Q: What is the target, and where is its site?

A: It is a bacterial peroxiredoxin of the OsmC family. The site is mostly helical and rich in charged side chains. All structures and binding outcomes here come from computation, not measurement.

Q: The target sequence is: MSVSAQIKWIDGFQFVGRVGDGPAIILDNPEGGSGPSPMQVVLMGIAGCSGMDVVSILKKKRSTFKGLKINITGDRKEDHPKGYTKIQMEFLVYGQGVKPSDVERAVELSVTKYCSAIGSIQAEVDYSYRILEE

The starting antibody Fv is: VH: QITLKESGPTLVKPTQTLTLTCTFSGFSLTTKDIGVSWIRQPPGKALEWLALIYWDDEKYNNPSLKSRLTVTKDTSKNQVVLTMTNMDPVDTATYYCARADFLDHLDYWGQGTLVTVSS VL: DIQMTQSPSSLSTSVGDRVTITCRASQGIYFFVAWYQQKPGKAPKLLIYEASFLQSGVASRFSGSGSGTDFTFTISSLQPEDVATYFCQQTWDLHSTFGQGTKLEIK

In silico complex, binder last:
């Protein structure tokens, strides 16, 4: 099954992306500042894909979590193409009574097995988690 | 290498209590995120989930049979025991135990034991 | 309870044919679906878990797809040893439920 999207140049380094007639996202460079860079969107795609796995697994386990944030960083090669060599993900899971073993296992399964975005890249991916009872 | 086997009576009279033992090898309920589930299948009919017990002694019973079912484990013997009270001829089925992983997939099953409930 | 409606209830087809069996859940269950094969007089065998992942030791002609409410199980090229009844199972709820089964025959 194939998946498609469209991206359209606007001006400078600004691009507008869509899937079908859906909502737009904006890509730009740091000087233009109207949106994240293409390489930052890659990181957000990885974190979002993995986050969806973790949310669905925690919901299945009847976790009491109420929030999830993912911090993600990526190291790039020095020479072109400057792809990611190492990506680090930190999963911040919010809620009272959240079982650490459920979070640990959900993150492990997503990062090492289920996440399609991680499976589509060649970078080494490391992960950690914290549980915050805020 | 992972095996499970059900044992117990094959004939039970109406109103009696059924006790089935699942004996397994190749894994242990000291391993976190692992459980054992009981499932039954009346002749020619669909599978029906009955009960689940996890390594940490959390237990869950089918709500429609809830007061009739008890599941317990003996981790040192690698055994899980299902007790079902007030048996009726409609409870005639093949009873299986199966290993449940972290996400409750039933990846290894016993061969099953047919339990007939009749006078 | 989450109902799993499986279709068709029986299917007769030829060796080498592509076989497709569907399950529809009565509510959204993300990807928490498993598929089992059961041969006469035998216990079920797990083939597919989490909608699309192949269990270890299972032939690559078996596959699964879907998410949400609509799920599909496929045998790409039917073999004689694939004669069996096939079941889907939702594992989203602790009170998991099975489809009624699809009896697959050759002819």
């Amino acid at each position: 099954m194939s998946v498609s999207a469209q991206i359209k140049w606007i001006d400078g380094f600004q691009f507008v992306g869509r899937v079908g007639d859906g909502p737009a996202i904006i890509l730009d460079n740091p000087e233009g500042g109207s949106g994240p860079s293409p390489m930052q969107v890659v990181l957000m795609g990885i974190a979002g894909c993995s986050g969806m796995d973790v949310v669905s697994i925690l919901k299945k386990k009847r976790s009491t979590f109420k929030g999830l944030k993912i911090n993600i960083t990526g190291d790039r090669k020095e020479d072109h193409p400057k792809g990611y060599t190492k990506i680090q993900m930190e999963f911040l899971v919010y809620g009272q009574g959240v079982k650490p073993s459920d979070v640990e296992r959900a993150v492990e399964l997503s990062v090492t097995k289920y996440c399609s975005a991680i499976g589509s890249i060649q970078a080494e991916v490391d992960y950690s988690y914290r549980i915050l009872e805020e | 290498q992972i095996t499970l086997k059900e044992s117990g009576p094959t004939l039970v009279k109406p109103t009696q209590t059924l006790t089935l033992t699942c004996t397994f090898s190749g894994f242990s309920l000291t391993t976190k995120d692992i459980g054992v589930s009981w499932i039954r299948q009346p002749p020619g009919k669909a599978l029906e989930w009955l009960a689940l017990i996890y390594w940490d002694d959390e237990k869950y019973n089918n709500p429609s049979l809830k007061s009739r079912l008890t599941v317990t484990k003996d981790t040192s013997k690698n055994q899980v025991v299902l007790t079902m009270t007030n048996m009726d001829p409609v409870d005639t089925a093949t009873y299986y135990c199966a290993r449940a992983d972290f996400l409750d997939h039933l990846d290894y099953w016993g061969q099953g034991t047919l339990v007939t409930v009749s006078s | 309870d989450i109902q799993m409606t499986q279709s068709p209830s029986s299917l007769s087809t030829s060796v080498g044919d592509r076989v497709t069996i569907t399950c529809r859940a009565s509510q959204g269950i993300y990807f928490f679906v498993a598929w089992y094969q059961q041969k006469p007089g035998k216990a079920p065998k797990l083939l597919i878990y989490e909608a699309s992942f192949l269990q270890s030791g299972v032939a690559s002609r078996f596959s699964g797809s879907g998410s949400g409410t609509d799920f599909t199980f496929t045998i790409s090229s039917l073999q004689p040893e694939d004669v069996a009844t096939y079941f889907c199972q939702q594992t989203w709820d602790l009170h998991s439920t099975f489809g009624q089964g699809t009896k697959l025959e050759i002819k």

How are residues named?

A: Numbering is sequential along each chain. Antibody residues carry VH or VL, and all others belong to the target. The baseline is the best design so far.

Q: What does the first trial, VH L103->R + VL F31->I, do?

A: It is predicted to destabilize the complex greatly. In CDR-H3, VH L103 lies against I57, K60, L109 and Y114, while VL F31 only grazes D53 and S56. Arginine may suit that largely nonpolar patch poorly, but the variant cannot be placed reliably, and neither mutation is isolated.

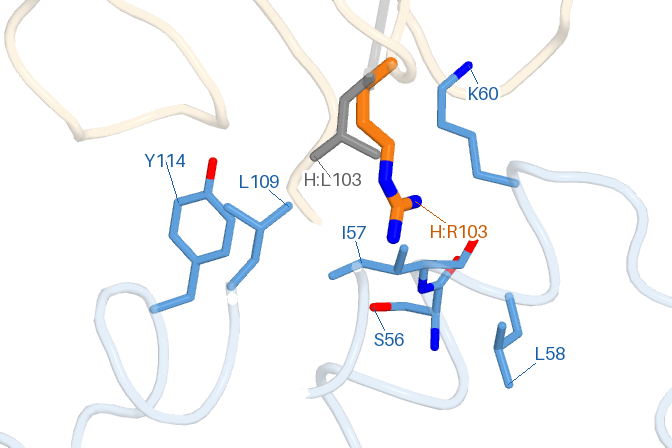
VH L103->R is overlaid on the earlier pose near I57, K60, L109 and Y114, with the old side chain gray, the new orange and the target blue. Only one of the repeated predictions is pictured each time, with dashes for its possible hydrogen bonds; the discussion ignores those that don't recur across predictions.

Q: And VH D33->Y, in CDR-H1?

A: The modelled interaction gets stronger. Aspartate forms a salt bridge with R105, whereas tyrosine rests against S101 and R105 and hydrogen-bonds to E104. That broader contact seems to outweigh the lost charge pair. This becomes the baseline.

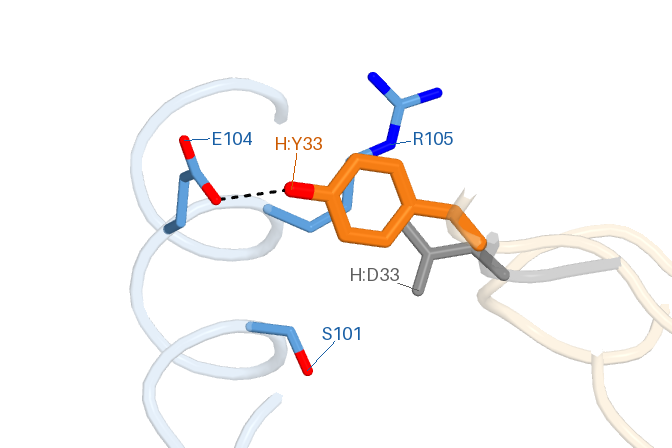
VH D33->Y is shown with S101, E104 and R105.

Q: What about VH F102->Q + VL T91->D?

A: The modelled interaction gets much weaker, with no dependable pose. In the baseline, VH F102 contacts K61, D102, R105 and L109, and VL T91 in CDR-L3 makes a backbone hydrogen bond to K60. Losing the ring is a plausible cost, though either mutation could contribute.

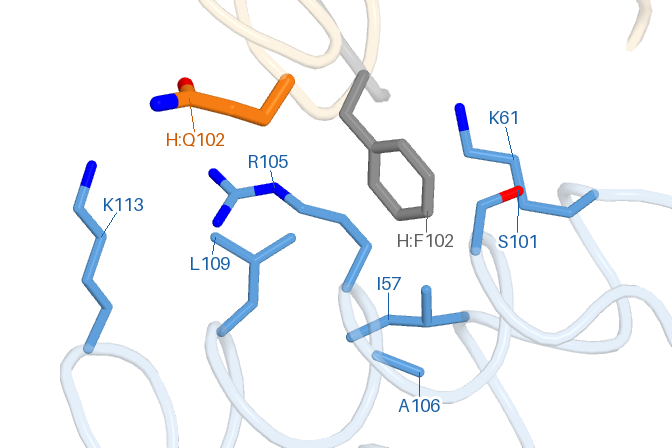
VH F102->Q appears among I57, K61, R105 and L109.

Q: How does VH Y54->R + VL F32->P fare?

A: A large destabilization is predicted. VH Y54 in CDR-H2 hydrogen-bonds to K61, and VL F32 in CDR-L1 covers S56, I57 and K60. Arginine might repel the lysine and proline might distort its loop, but the new arrangement is too uncertain to tell.

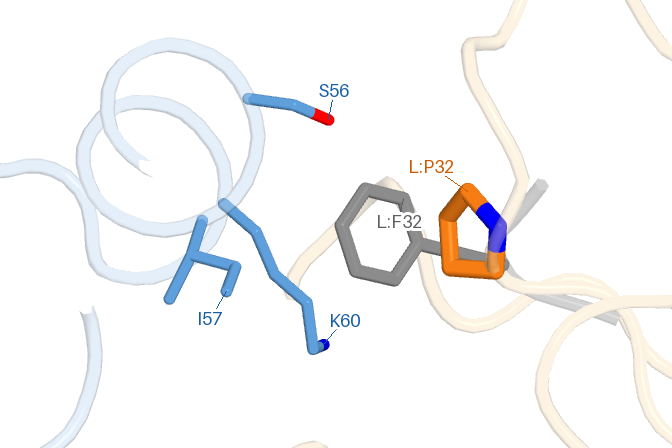
VL F32->P is drawn beside S56, I57 and K60.

Q: What happens with VH D104->R + VL F32->T?

A: This pair is predicted to destabilize the complex severely. Both original residues touch K60, VH D104 through a salt bridge. No trustworthy pose emerges, but reversing the charge and removing the ring probably leave that lysine poorly accommodated.

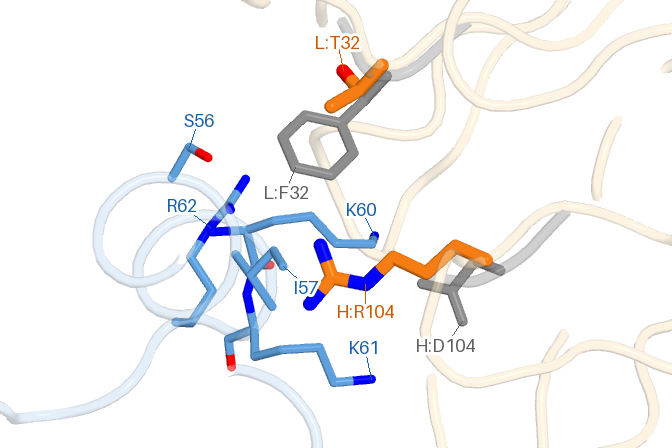
VH D104->R + VL F32->T is overlaid on the earlier pose near S56, I57 and K60.

Q: And VL Y49->P, in the framework?

A: Predicted stability is about unchanged. Tyrosine leans on K113 and hydrogen-bonds to it, while proline makes no consistent target contact. That interaction appears dispensable here, but the baseline keeps tyrosine.

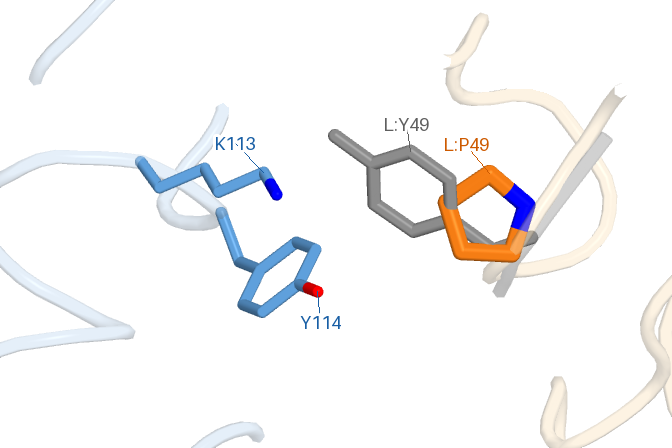
VL Y49->P is shown with K113 and Y114.

Q: What does VL Y30->E + VL F31->W do in CDR-L1?

A: It is predicted to stabilize the complex. VL E30 keeps the contact with S56 and adds a hydrogen bond. VL W31 settles against S56 and I57, where phenylalanine only brushes S56. Nearby, VL E50 gains a hydrogen bond to Y114 and VL F32 loses I57. The new bonds or the larger ring could be responsible, and both mutations carry forward.

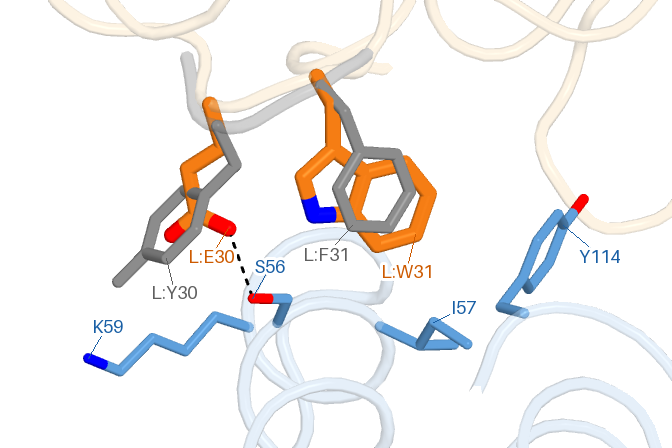
VL Y30->E + VL F31->W appears with S56, I57, K59 and Y114.

Q: How about VH Y54->E + VL W92->D?

A: The modelled interaction weakens sharply. VH E54 turns a hydrogen bond with K61 into a salt bridge. However, VL W92 in CDR-L3 spans K59, K60 and R62, with a backbone hydrogen bond to R62, and aspartate hardly reaches K60. The VH E58 salt bridge to K99 also disappears. Matching charges apparently cannot make up for these losses.

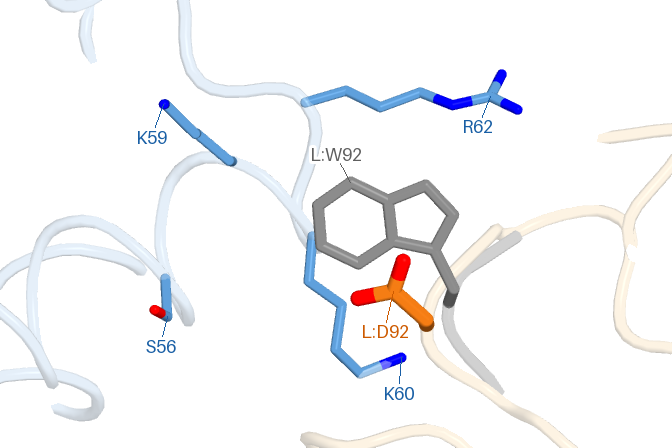
VL W92->D is drawn with K59, K60 and R62.

Q: What comes of VH Y33->F + VL T91->I?

A: The modelled interaction gets weaker. VH F33 touches S101, E104 and R105 but lacks the hydroxyl to hydrogen-bond with E104. VL I91 preserves the backbone bond to K60, while VH D104 loses its packing against K60 and VL E50 its bond to Y114. The hydroxyl may matter, though this trial does not isolate it.

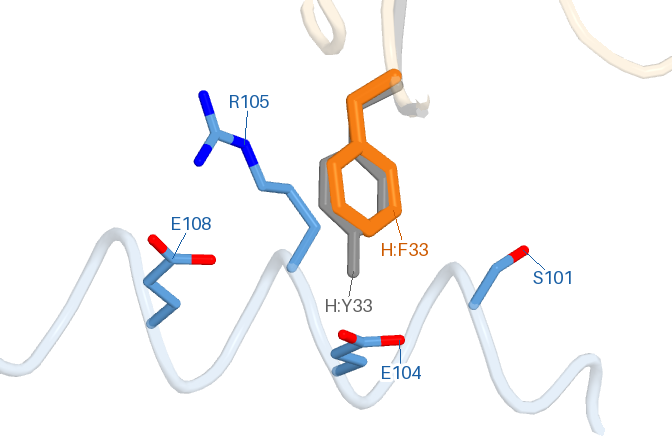
VH Y33->F is shown beside S101, E104 and R105.

Q: And VL F32->Y?

A: The modelled interaction holds roughly steady. Tyrosine stays against K60 and adds hydrogen bonds to S56 and the backbone of S56 and I57. Meanwhile, VL E30 and VL W31 lose their packing on that stretch, perhaps cancelling the gain. The baseline retains phenylalanine.

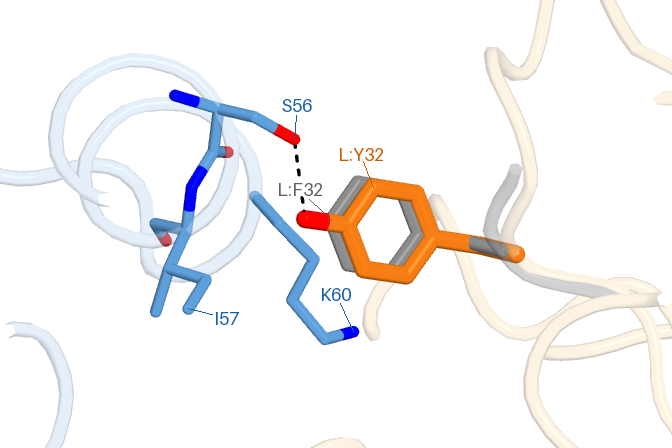
VL F32->Y appears with S56, I57 and K60.

Q: What does VH F102->I do?

A: It is predicted to destabilize the complex greatly. Isoleucine keeps the backbone hydrogen bond to K61, but of the ring's packing against K61, D102, R105 and L109, only R105 remains. This single mutation suggests that hydrophobicity is not enough, and that the position needs the ring's reach and flat shape.

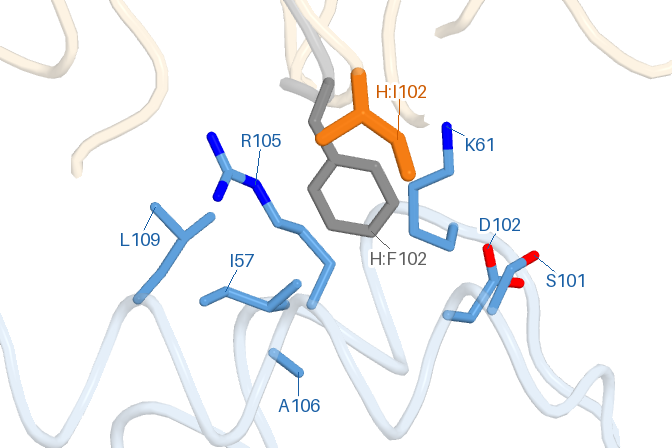
VH F102->I is drawn among K61, D102, R105 and L109.

Q: How does VH Y60->N + VL E50->M turn out?

A: The modelled interaction strengthens, and both mutations join the baseline. Neither residue at VH position 60, in CDR-H2, has a lasting target contact. In CDR-L2, VL M50 replaces a hydrogen bond to Y114 with packing, which plausibly suits an aromatic ring. VL Y49 also reaches Y114, VL D93 gains a backbone bond to K60, and VL L94 meets R62. Against that, VH Y54 loses its bond to K61, and VH L103 loses I57 and Y114. Neither mutation can take sole credit.

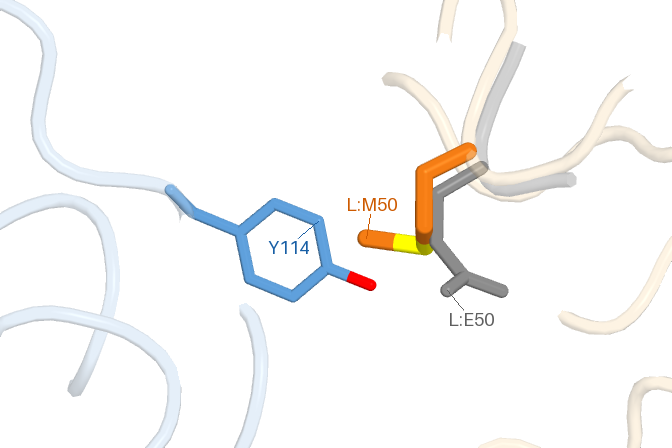
VL E50->M is shown next to Y114.

Q: What about VH Y33->E + VL M50->W?

A: A much less stable complex is predicted. VH E33 still touches R105 but gives up tyrosine's contacts with S101 and E104. VH K32 loses its salt bridge to E104, and VH W55 leaves S101. VL W50 stays against Y114, though VL W31 no longer does. The disruption around E104 may explain part of the decline.

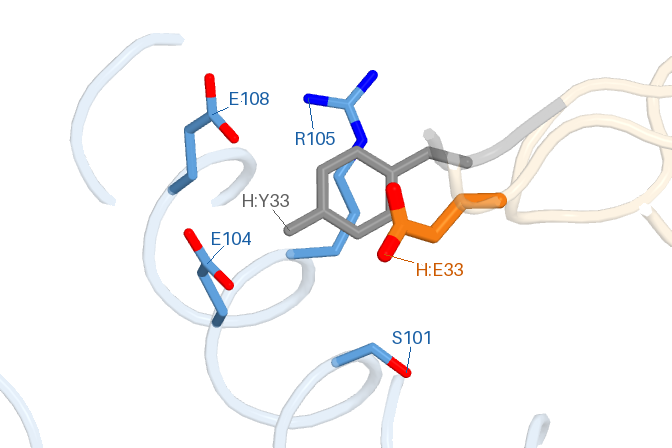
VH Y33->E appears with S101, E104, R105 and E108.

Q: And VH Y33->N + VH F102->L?

A: The modelled interaction becomes far weaker. VH N33 only skims S101 and R105, without tyrosine's bond to E104. VH L102 retains just R105 and loses the backbone bond to K61. The VH K32 salt bridge goes too. Both smaller side chains probably cover too little surface.

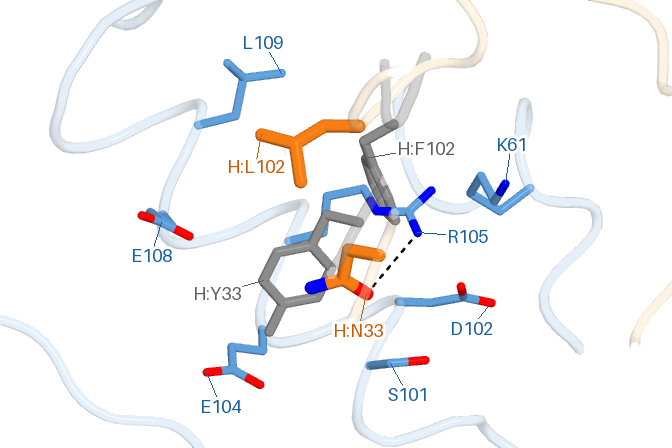
VH Y33->N + VH F102->L is drawn with K61, S101, E104, R105 and L109.

Q: Which design ranks highest overall?

A: The one carrying VH D33->Y + VH Y60->N + VL Y30->E + VL F31->W + VL E50->M. Its modelled interaction is far stronger than the start's, and its interface is predicted with confidence.

Its sequence is: VH: QITLKESGPTLVKPTQTLTLTCTFSGFSLTTKYIGVSWIRQPPGKALEWLALIYWDDEKNNNPSLKSRLTVTKDTSKNQVVLTMTNMDPVDTATYYCARADFLDHLDYWGQGTLVTVSS VL: DIQMTQSPSSLSTSVGDRVTITCRASQGIEWFVAWYQQKPGKAPKLLIYMASFLQSGVASRFSGSGSGTDFTFTISSLQPEDVATYFCQQTWDLHSTFGQGTKLEIK

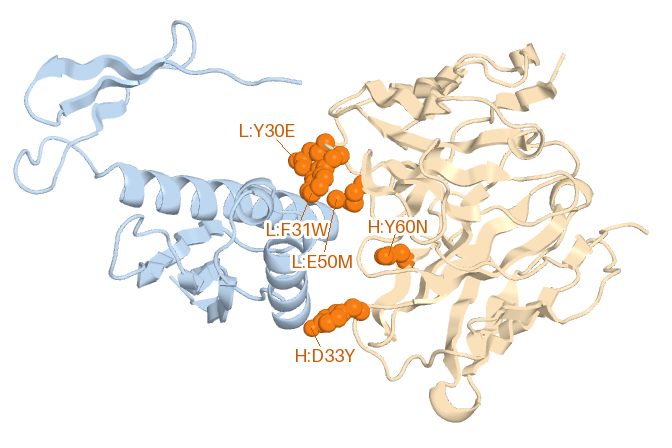
The final complex shows the target pale blue, the antibody pale orange and the side chains that differ from the start as orange spheres.

Q: What does this target want from a binder?

A: The predictions favor aromatic rings against its long charged side chains. The clearest cases are VH F102, across K61, D102, R105 and L109, and VH Y33, which also hydrogen-bonds to E104. Paired mutations give less direct support to VL W92 and nonpolar VH L103 around K60, VL E30 at S56, and VL W31 and VL M50 at Y114. VL position 32 accepts phenylalanine or tyrosine.

Salt bridges complete the modelled interface: VH D104 with K60, VH D56 and VH E58 with K99, VL D93 with R62, and VH K32 with E104. The predictions disfavor aliphatic replacements for VH F102, as well as combinations that put arginine near K60 and K61 or trade the central rings for small polar side chains, even ones of complementary charge.